Side-chain changes in a nanobody directed at TrmB

The target is the sugar-specific transcriptional regulator TrmB from Haloferacales: MVTTHADAANTPDAAAAEVDAETPMTQLPDGVSSPRAKLVYLYLATHGAVCEDALCDGLSMKRISLYSILKTLREAGHVEKLDGRYALV

The starting nanobody, numbered sequentially along its chain, is: EVQLVESGGGVVQPGGSLRLSCAASGFSVRILGAYWYRQAAGIERELIASIFGEDKIKYVDSVKGRFTISRDNSENTMYLQMNSLRAEDTGLYYCAAILIPLDDLDNIGLYWGQGTLVTVSS

This is the structural model for those sequences.
Amino acid sequence: MVTTHADAANTPDAAAAEVDAETPMTQLPDGVSSPRAKLVYLYLATHGAVCEDALCDGLSMKRISLYSILKTLREAGHVEKLDGRYALV
Amino acid sequence: EVQLVESGGGVVQPGGSLRLSCAASGFSVRILGAYWYRQAAGIERELIASIFGEDKIKYVDSVKGRFTISRDNSENTMYLQMNSLRAEDTGLYYCAAILIPLDDLDNIGLYWGQGTLVTVSS
Repeated sequence: MVTTHADAANTPDAAAAEVDAETPMTQLPDGVSSPRAKLVYLYLATHGAVCEDALCDGLSMKRISLYSILKTLREAGHVEKLDGRYALV
Repeated sequence: EVQLVESGGGVVQPGGSLRLSCAASGFSVRILGAYWYRQAAGIERELIASIFGEDKIKYVDSVKGRFTISRDNSENTMYLQMNSLRAEDTGLYYCAAILIPLDDLDNIGLYWGQGTLVTVSS
């Protein structure tokens, strides 16, 4: 039970700390700053390619607001529209 | 600071049941969306169940009728009830959640658990 230096030089759980190198949170790209833009981005990250109607319904968001956010994300290079569906690049 | 912690994995016989839990720890958060993914050996991680908002629930066809996603906002915990388990359900199960901190409503994030192993074998 004697551990005199486990906290400083010797890290007894160093293997656990190093295996936690995986990020526990998905990194948001630069330029995705507003809460609604973050939500749209993360929704696409989890739901895959989604058409506009499904995005409106899934996010319970007005079409005009969603279109503005999607336009910004597309202009920033983070979202693409292919065959009527939006997806992360 | 915020962590998702899965539990409930283990070894079970075909036809058996398991209930996975995923608890959000840390500051006060609200769960906006909750997701269960699974990864079998040699296969890409796949989304198998989702709940967004209060009641927008989806499942992939291979788990419909057998798995049920749910959430308990009072404990910031989400669940996956797995019934009628099959050998092909074996894999590492990850929870993920879109969380919004109650003290910083502008800081929405997508968080991941580290996974819990489910083995279905006779």

All structures and binding outcomes here are computed predictions, with no measurements behind them.

The first trial puts threonine in place of the binder's Lys58, isoleucine in place of Leu99, glutamate in place of Asp103 and serine in place of Asp106. Calculations indicate that the set is roughly neutral toward complex formation, so the starting design remains the baseline. The first three positions make no lasting target contact. Ser106 gives up packing against target Pro35 but keeps the hydrogen bond to target Lys38, which uses the binder's backbone.

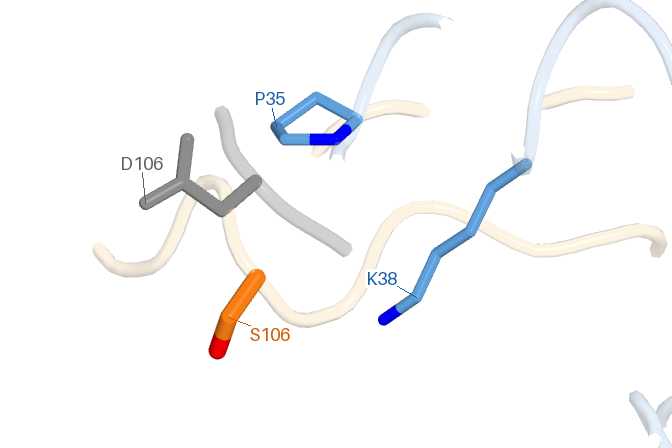
Serine (orange) in place of Asp106 (gray), beside target Pro35 and Lys38 (blue). These views use one predicted model apiece and draw its polar contacts as dashes; the text follows the consensus of the predictions, so the two can differ.

Proline in place of Leu32, serine in place of both Ala34 and Lys56, and tyrosine in place of Gly109 merit attention because together they impair predicted binding. Tyr109 gains packing against target Met25 and Leu28, but the short Ser56 no longer reaches target Asp57 and Gly58. The binder also shifts, parting Phe52 from target Leu39 and Leu110 from target Leu42, losses that may outweigh the gains.

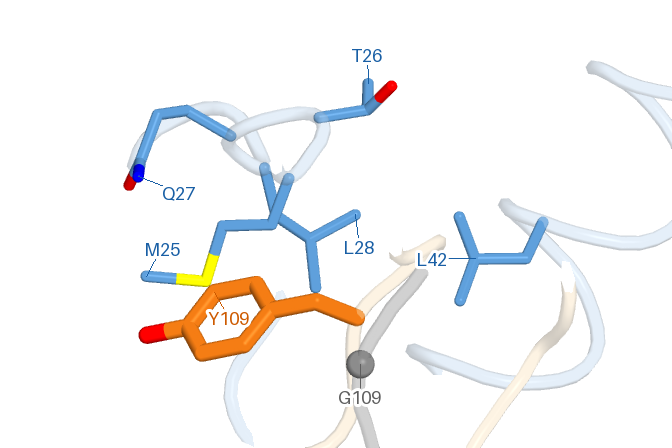
Tyrosine in place of Gly109, near target Met25, Leu28 and Leu42.

Swapped into the baseline, valine in place of Ile98, leucine in place of Asp106, tryptophan in place of Ile108 and serine in place of Leu110 severely impair modelled binding. No reliable complex emerges. The original residues cover target Thr26, Pro35, Leu42 and Thr46, so disrupted nonpolar packing is a plausible cause, though no single change can be blamed.

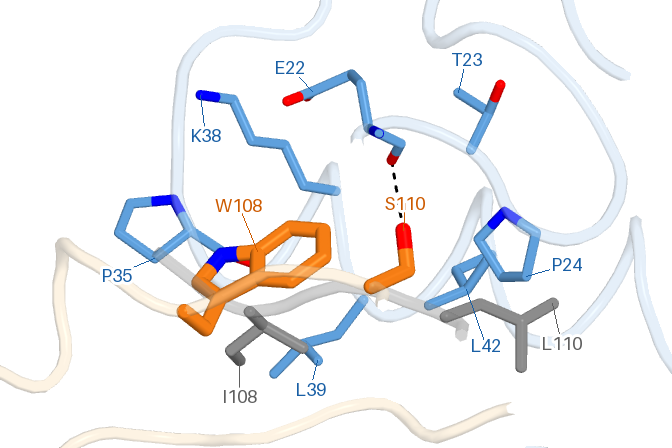
Serine in place of Leu110 and tryptophan in place of Ile108, with target Pro24, Pro35, Lys38 and Leu42.

Tyrosine in place of Leu32, with methionine in place of Phe52, appears to weaken predicted binding greatly. Tyr32 lies against target Leu39 and Leu59 and hydrogen-bonds to the latter's backbone. However, the Phe52 ring spans target Leu39, Tyr43, His47, Gly58 and Leu59, whereas methionine retains only Tyr43 and His47 in a shifted pose.

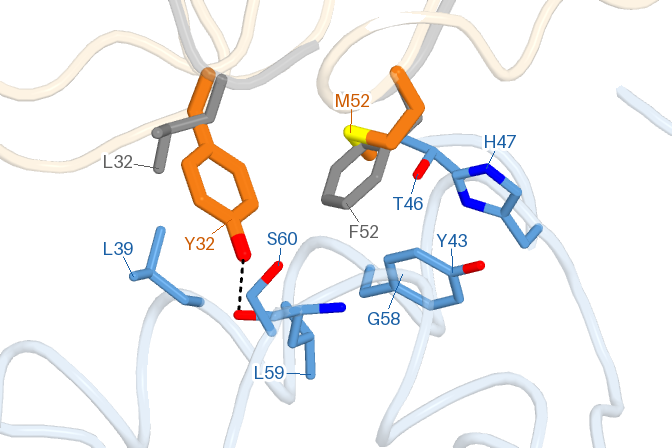
Methionine in place of Phe52 and tyrosine in place of Leu32, with target Leu39, Tyr43, His47 and Leu59.

Introducing methionine in place of Phe52 and glutamate in place of Asp103 lowers the expected affinity. Met52 touches only target Tyr43, and the binder again moves. Since position 103 stays off the target, losing the broad aromatic face is the likelier cause.

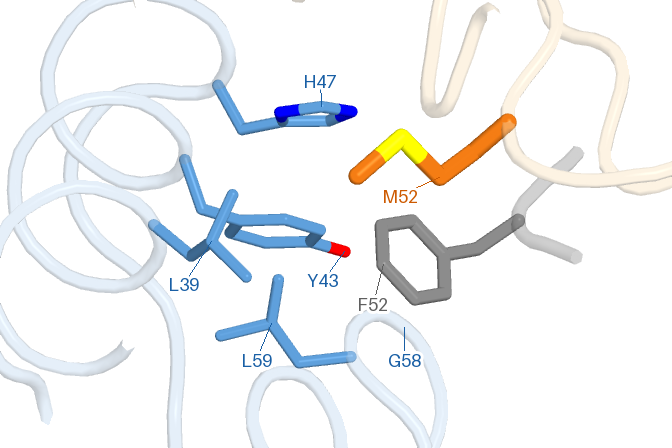
Methionine in place of Phe52, among target Leu39, Tyr43, His47 and Leu59.

Calculations indicate that valine in place of Phe52, with isoleucine in place of Tyr111, strongly disfavors complex formation. The binder cannot be placed with confidence. Valine is probably too short to fill phenylalanine's site, and the Tyr111 ring that rests on target Met25 is also gone.

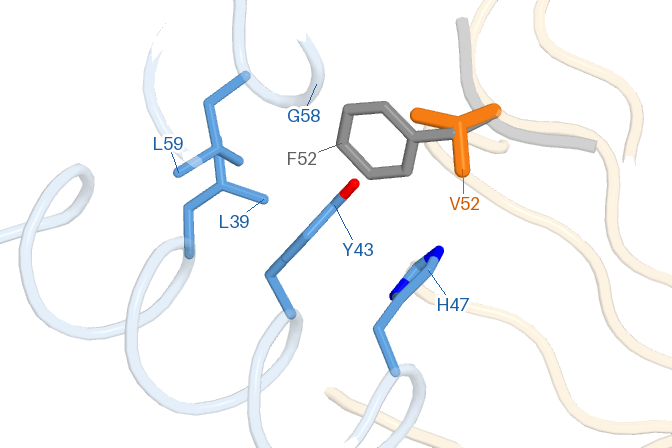
Valine in place of Phe52, with target Tyr43, His47 and Leu59.

Valine in place of Phe52, now with phenylalanine in place of Leu105, is instructive because it also sharply impairs predicted binding. Again there is no dependable pose. Leu105 only grazes target Pro35, so suspicion falls on the valine common to both trials.

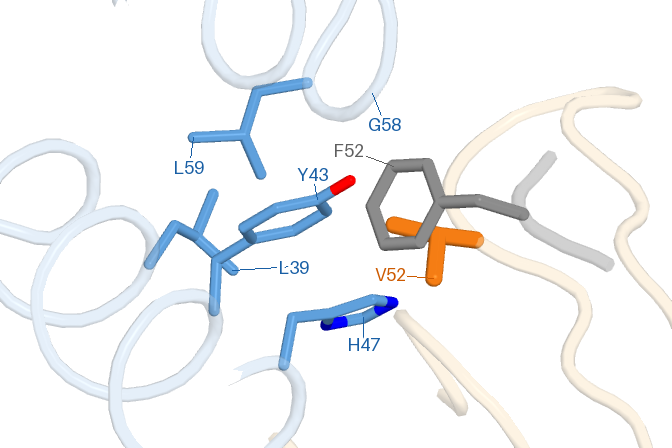
Valine in place of Phe52, with target Leu39, Tyr43 and Gly58.

Placed in the baseline, threonine in place of both Arg30 and Lys56, proline in place of Leu32 and glycine in place of Ile100 greatly weaken modelled binding. No trustworthy structure remains to explain why. Only Lys56 has firm contacts to lose, with target Asp57 and Gly58, although proline and glycine could also alter loop shape.

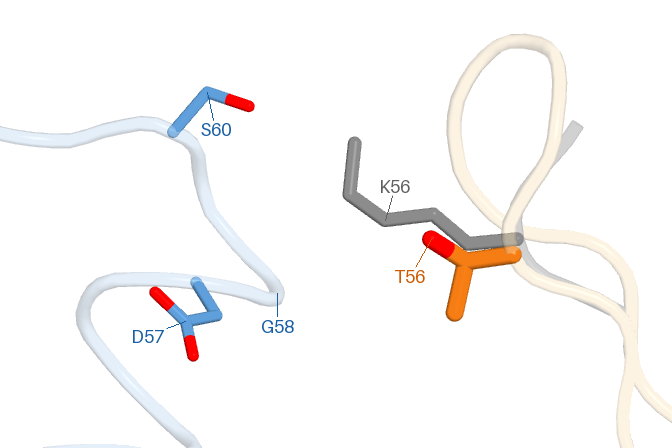
Threonine in place of Lys56, beside target Asp57, Gly58 and Ser60.

Tryptophan in place of Phe52, with proline in place of Leu105, appears to improve predicted binding, and this design becomes the baseline. In an adjusted pose, Trp52 packs against target Tyr43, His47 and Leu59 and hydrogen-bonds to the backbone of target Gly58, which a phenylalanine ring cannot do. Pro105 makes no persistent contact, so tryptophan is the likelier contributor, although proline may stiffen its loop.

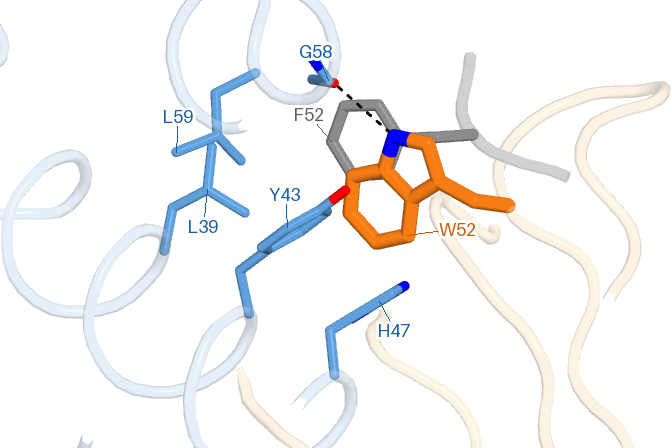
Tryptophan in place of Phe52, with target Tyr43, His47, Gly58 and Leu59.

Introducing phenylalanine in place of Val29, tyrosine in place of Leu32, serine in place of Asp106 and glutamine in place of Gly109 lowers the expected affinity sharply. Tyr32 and Gln109 meet target Leu39 and Met25, respectively, but the binder shifts. Despite gains elsewhere, Tyr35 loses its hydrogen bond to target Thr46 and Trp52 leaves target His47, suggesting that added bulk unseats the central contacts.

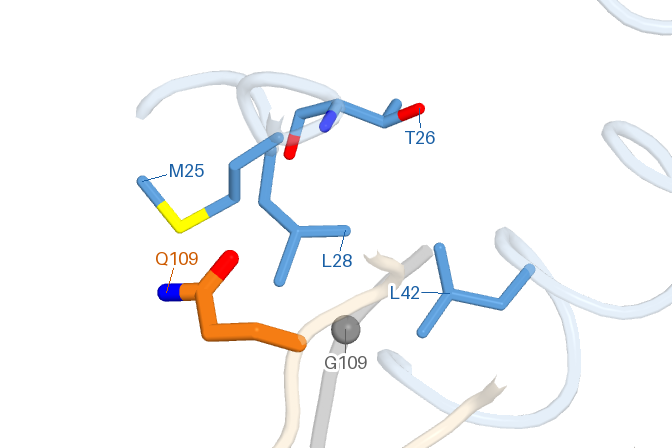
Glutamine in place of Gly109, near target Met25, Thr26 and Leu42.

The next trial combines tyrosine in place of Leu32, isoleucine in place of Tyr35, methionine in place of Trp52 and lysine in place of Asp106. Calculations indicate that this favors complex formation, and all four enter the baseline. Tyr32 covers target Leu39 and Leu59, Met52 holds target Tyr43 and His47, and Lys106 keeps the backbone bond to target Lys38. Ile35 retains only packing against target Thr46, but binder Tyr37 now hydrogen-bonds to that residue's backbone, while binder Leu47 and Ser50 engage target His47. Tyr32 and Met52 fared poorly together earlier, so the smaller residue at 35 may be what lets them fit.

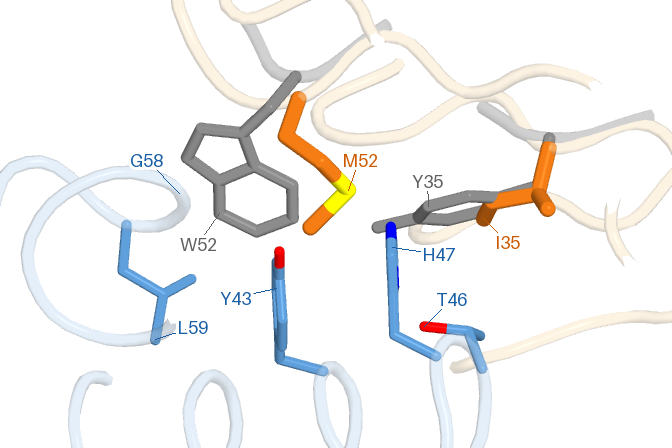
Methionine in place of Trp52 and isoleucine in place of Tyr35, with target Tyr43, Thr46 and His47.

Tyrosine in place of Ile35 deserves a look because this reversal alone severely impairs predicted binding. The ring regains target His47, but the pose moves, Ser50 and Met52 lose that histidine, and Tyr32 loses target Leu59. Isoleucine therefore matters in this setting, probably by leaving its neighbors room.

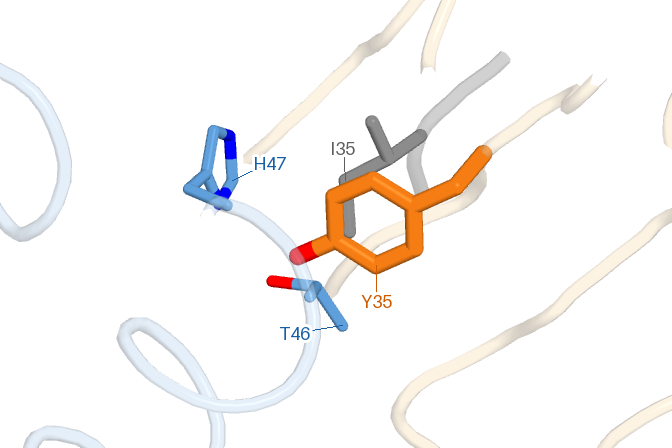
Tyrosine in place of Ile35, beside target Thr46 and His47.

Swapped into the baseline, arginine in place of Tyr32, threonine in place of Ile35, isoleucine in place of Met52 and alanine in place of Gly109 greatly reduce modelled binding. No convincing pose results. A charge beside target Leu39 and Leu59, or a branched side chain against target Tyr43, could be responsible.

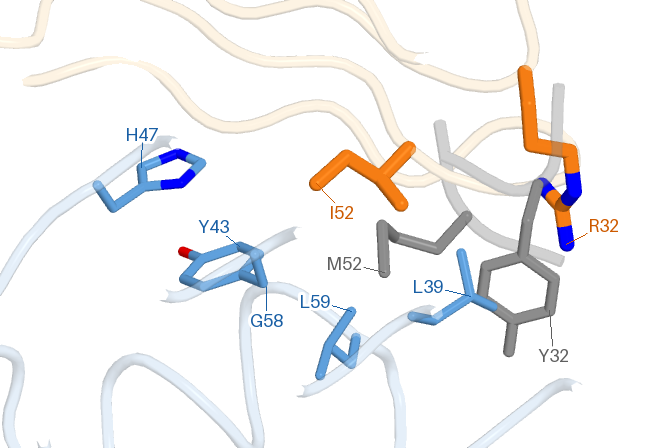
Isoleucine in place of Met52 and arginine in place of Tyr32, with target Leu39, Tyr43, His47 and Leu59.

Glycine in place of Tyr32, tryptophan in place of Met52 and histidine in place of both Lys56 and Tyr111 appear to weaken predicted binding drastically. The binder's position becomes uncertain. The changes remove the ring covering target Leu39 and Leu59 and the lysine that by now forms a salt bridge with target Asp57. Tryptophan, part of an earlier improvement, does not rescue this combination.

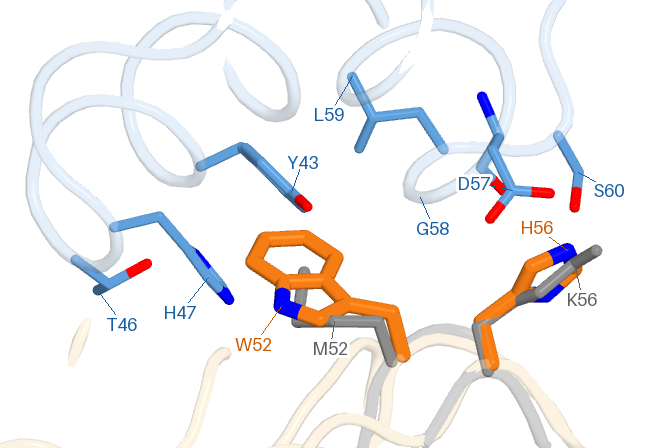
Tryptophan in place of Met52 and histidine in place of Lys56, with target Tyr43, His47 and Asp57.

Introducing phenylalanine in place of Pro101 raises the expected affinity, and the change joins the baseline. Neither residue touches the target consistently, so direct contacts do not explain the gain. Binder Ile108 picks up packing against target Lys38, perhaps because removing proline lets the loop settle differently.

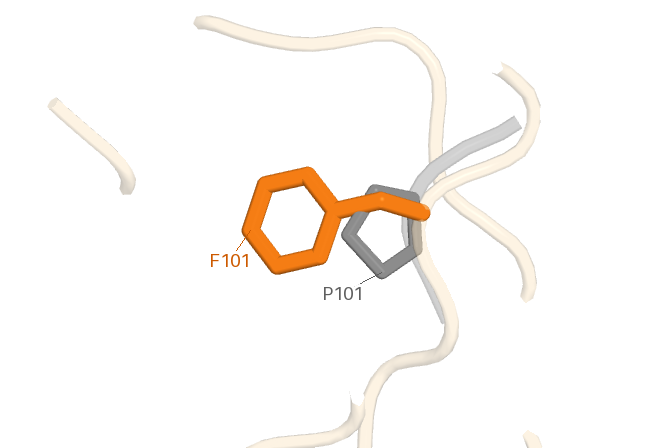
Phenylalanine in place of Pro101, with no target residue near enough to draw.

Calculations indicate that asparagine in place of Lys56, with serine in place of Lys106, is about neutral toward complex formation, and the baseline stands. Asn56 trades the salt bridge for hydrogen bonds to target Ser60 and the backbone of target Asp57 and Gly58, apparently a fair exchange. Ser106 loses target Pro35 but preserves the backbone bond to target Lys38.

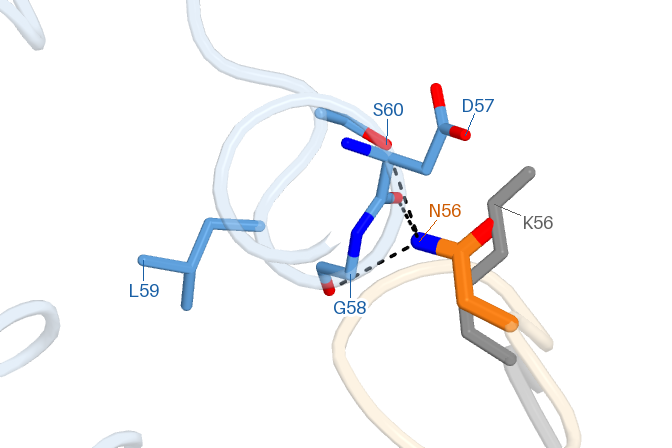
Asparagine in place of Lys56, beside target Asp57, Gly58 and Ser60.

The best design carries Tyr32, Ile35, Met52, Phe101, Pro105 and Lys106, has a confidently modelled interface, and is predicted to bind far better than the start: EVQLVESGGGVVQPGGSLRLSCAASGFSVRIYGAIWYRQAAGIERELIASIMGEDKIKYVDSVKGRFTISRDNSENTMYLQMNSLRAEDTGLYYCAAILIFLDDPKNIGLYWGQGTLVTVSS

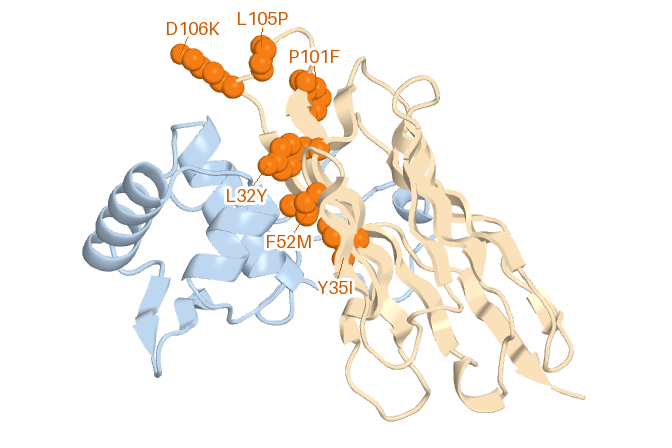
The whole final complex, with the target pale blue, the binder pale orange and the changed side chains as orange spheres.

The predictions favor a binder that covers target Leu39, Tyr43, Thr46, His47 and Leu59 with side chains sized to fit together. The best arrangement has an aromatic ring at 32, flexible methionine at 52 and compact, nonpolar isoleucine at 35, supported by hydrogen bonds from Tyr37 and Ser50. With tyrosine at 35, an aromatic residue at 52 fares better than methionine. Position 56 suits lysine or asparagine, able to make polar contacts around target Asp57, while 106 tolerates several side chains and 101 favors phenylalanine over proline.

The favored designs also keep hydrophobic Ile98, Ile108 and Leu110 against the target surface around Pro35 and Leu42, Tyr111 on target Met25, and backbone bonds from Leu110 and Trp112 to target Thr26 and Pro24. The predictions argue most directly against tyrosine at 35 alongside Tyr32 and Met52. On the weaker evidence of combined changes, they also discourage valine or isoleucine at 52, proline, glycine or arginine at 32, and anything larger than glycine at 109.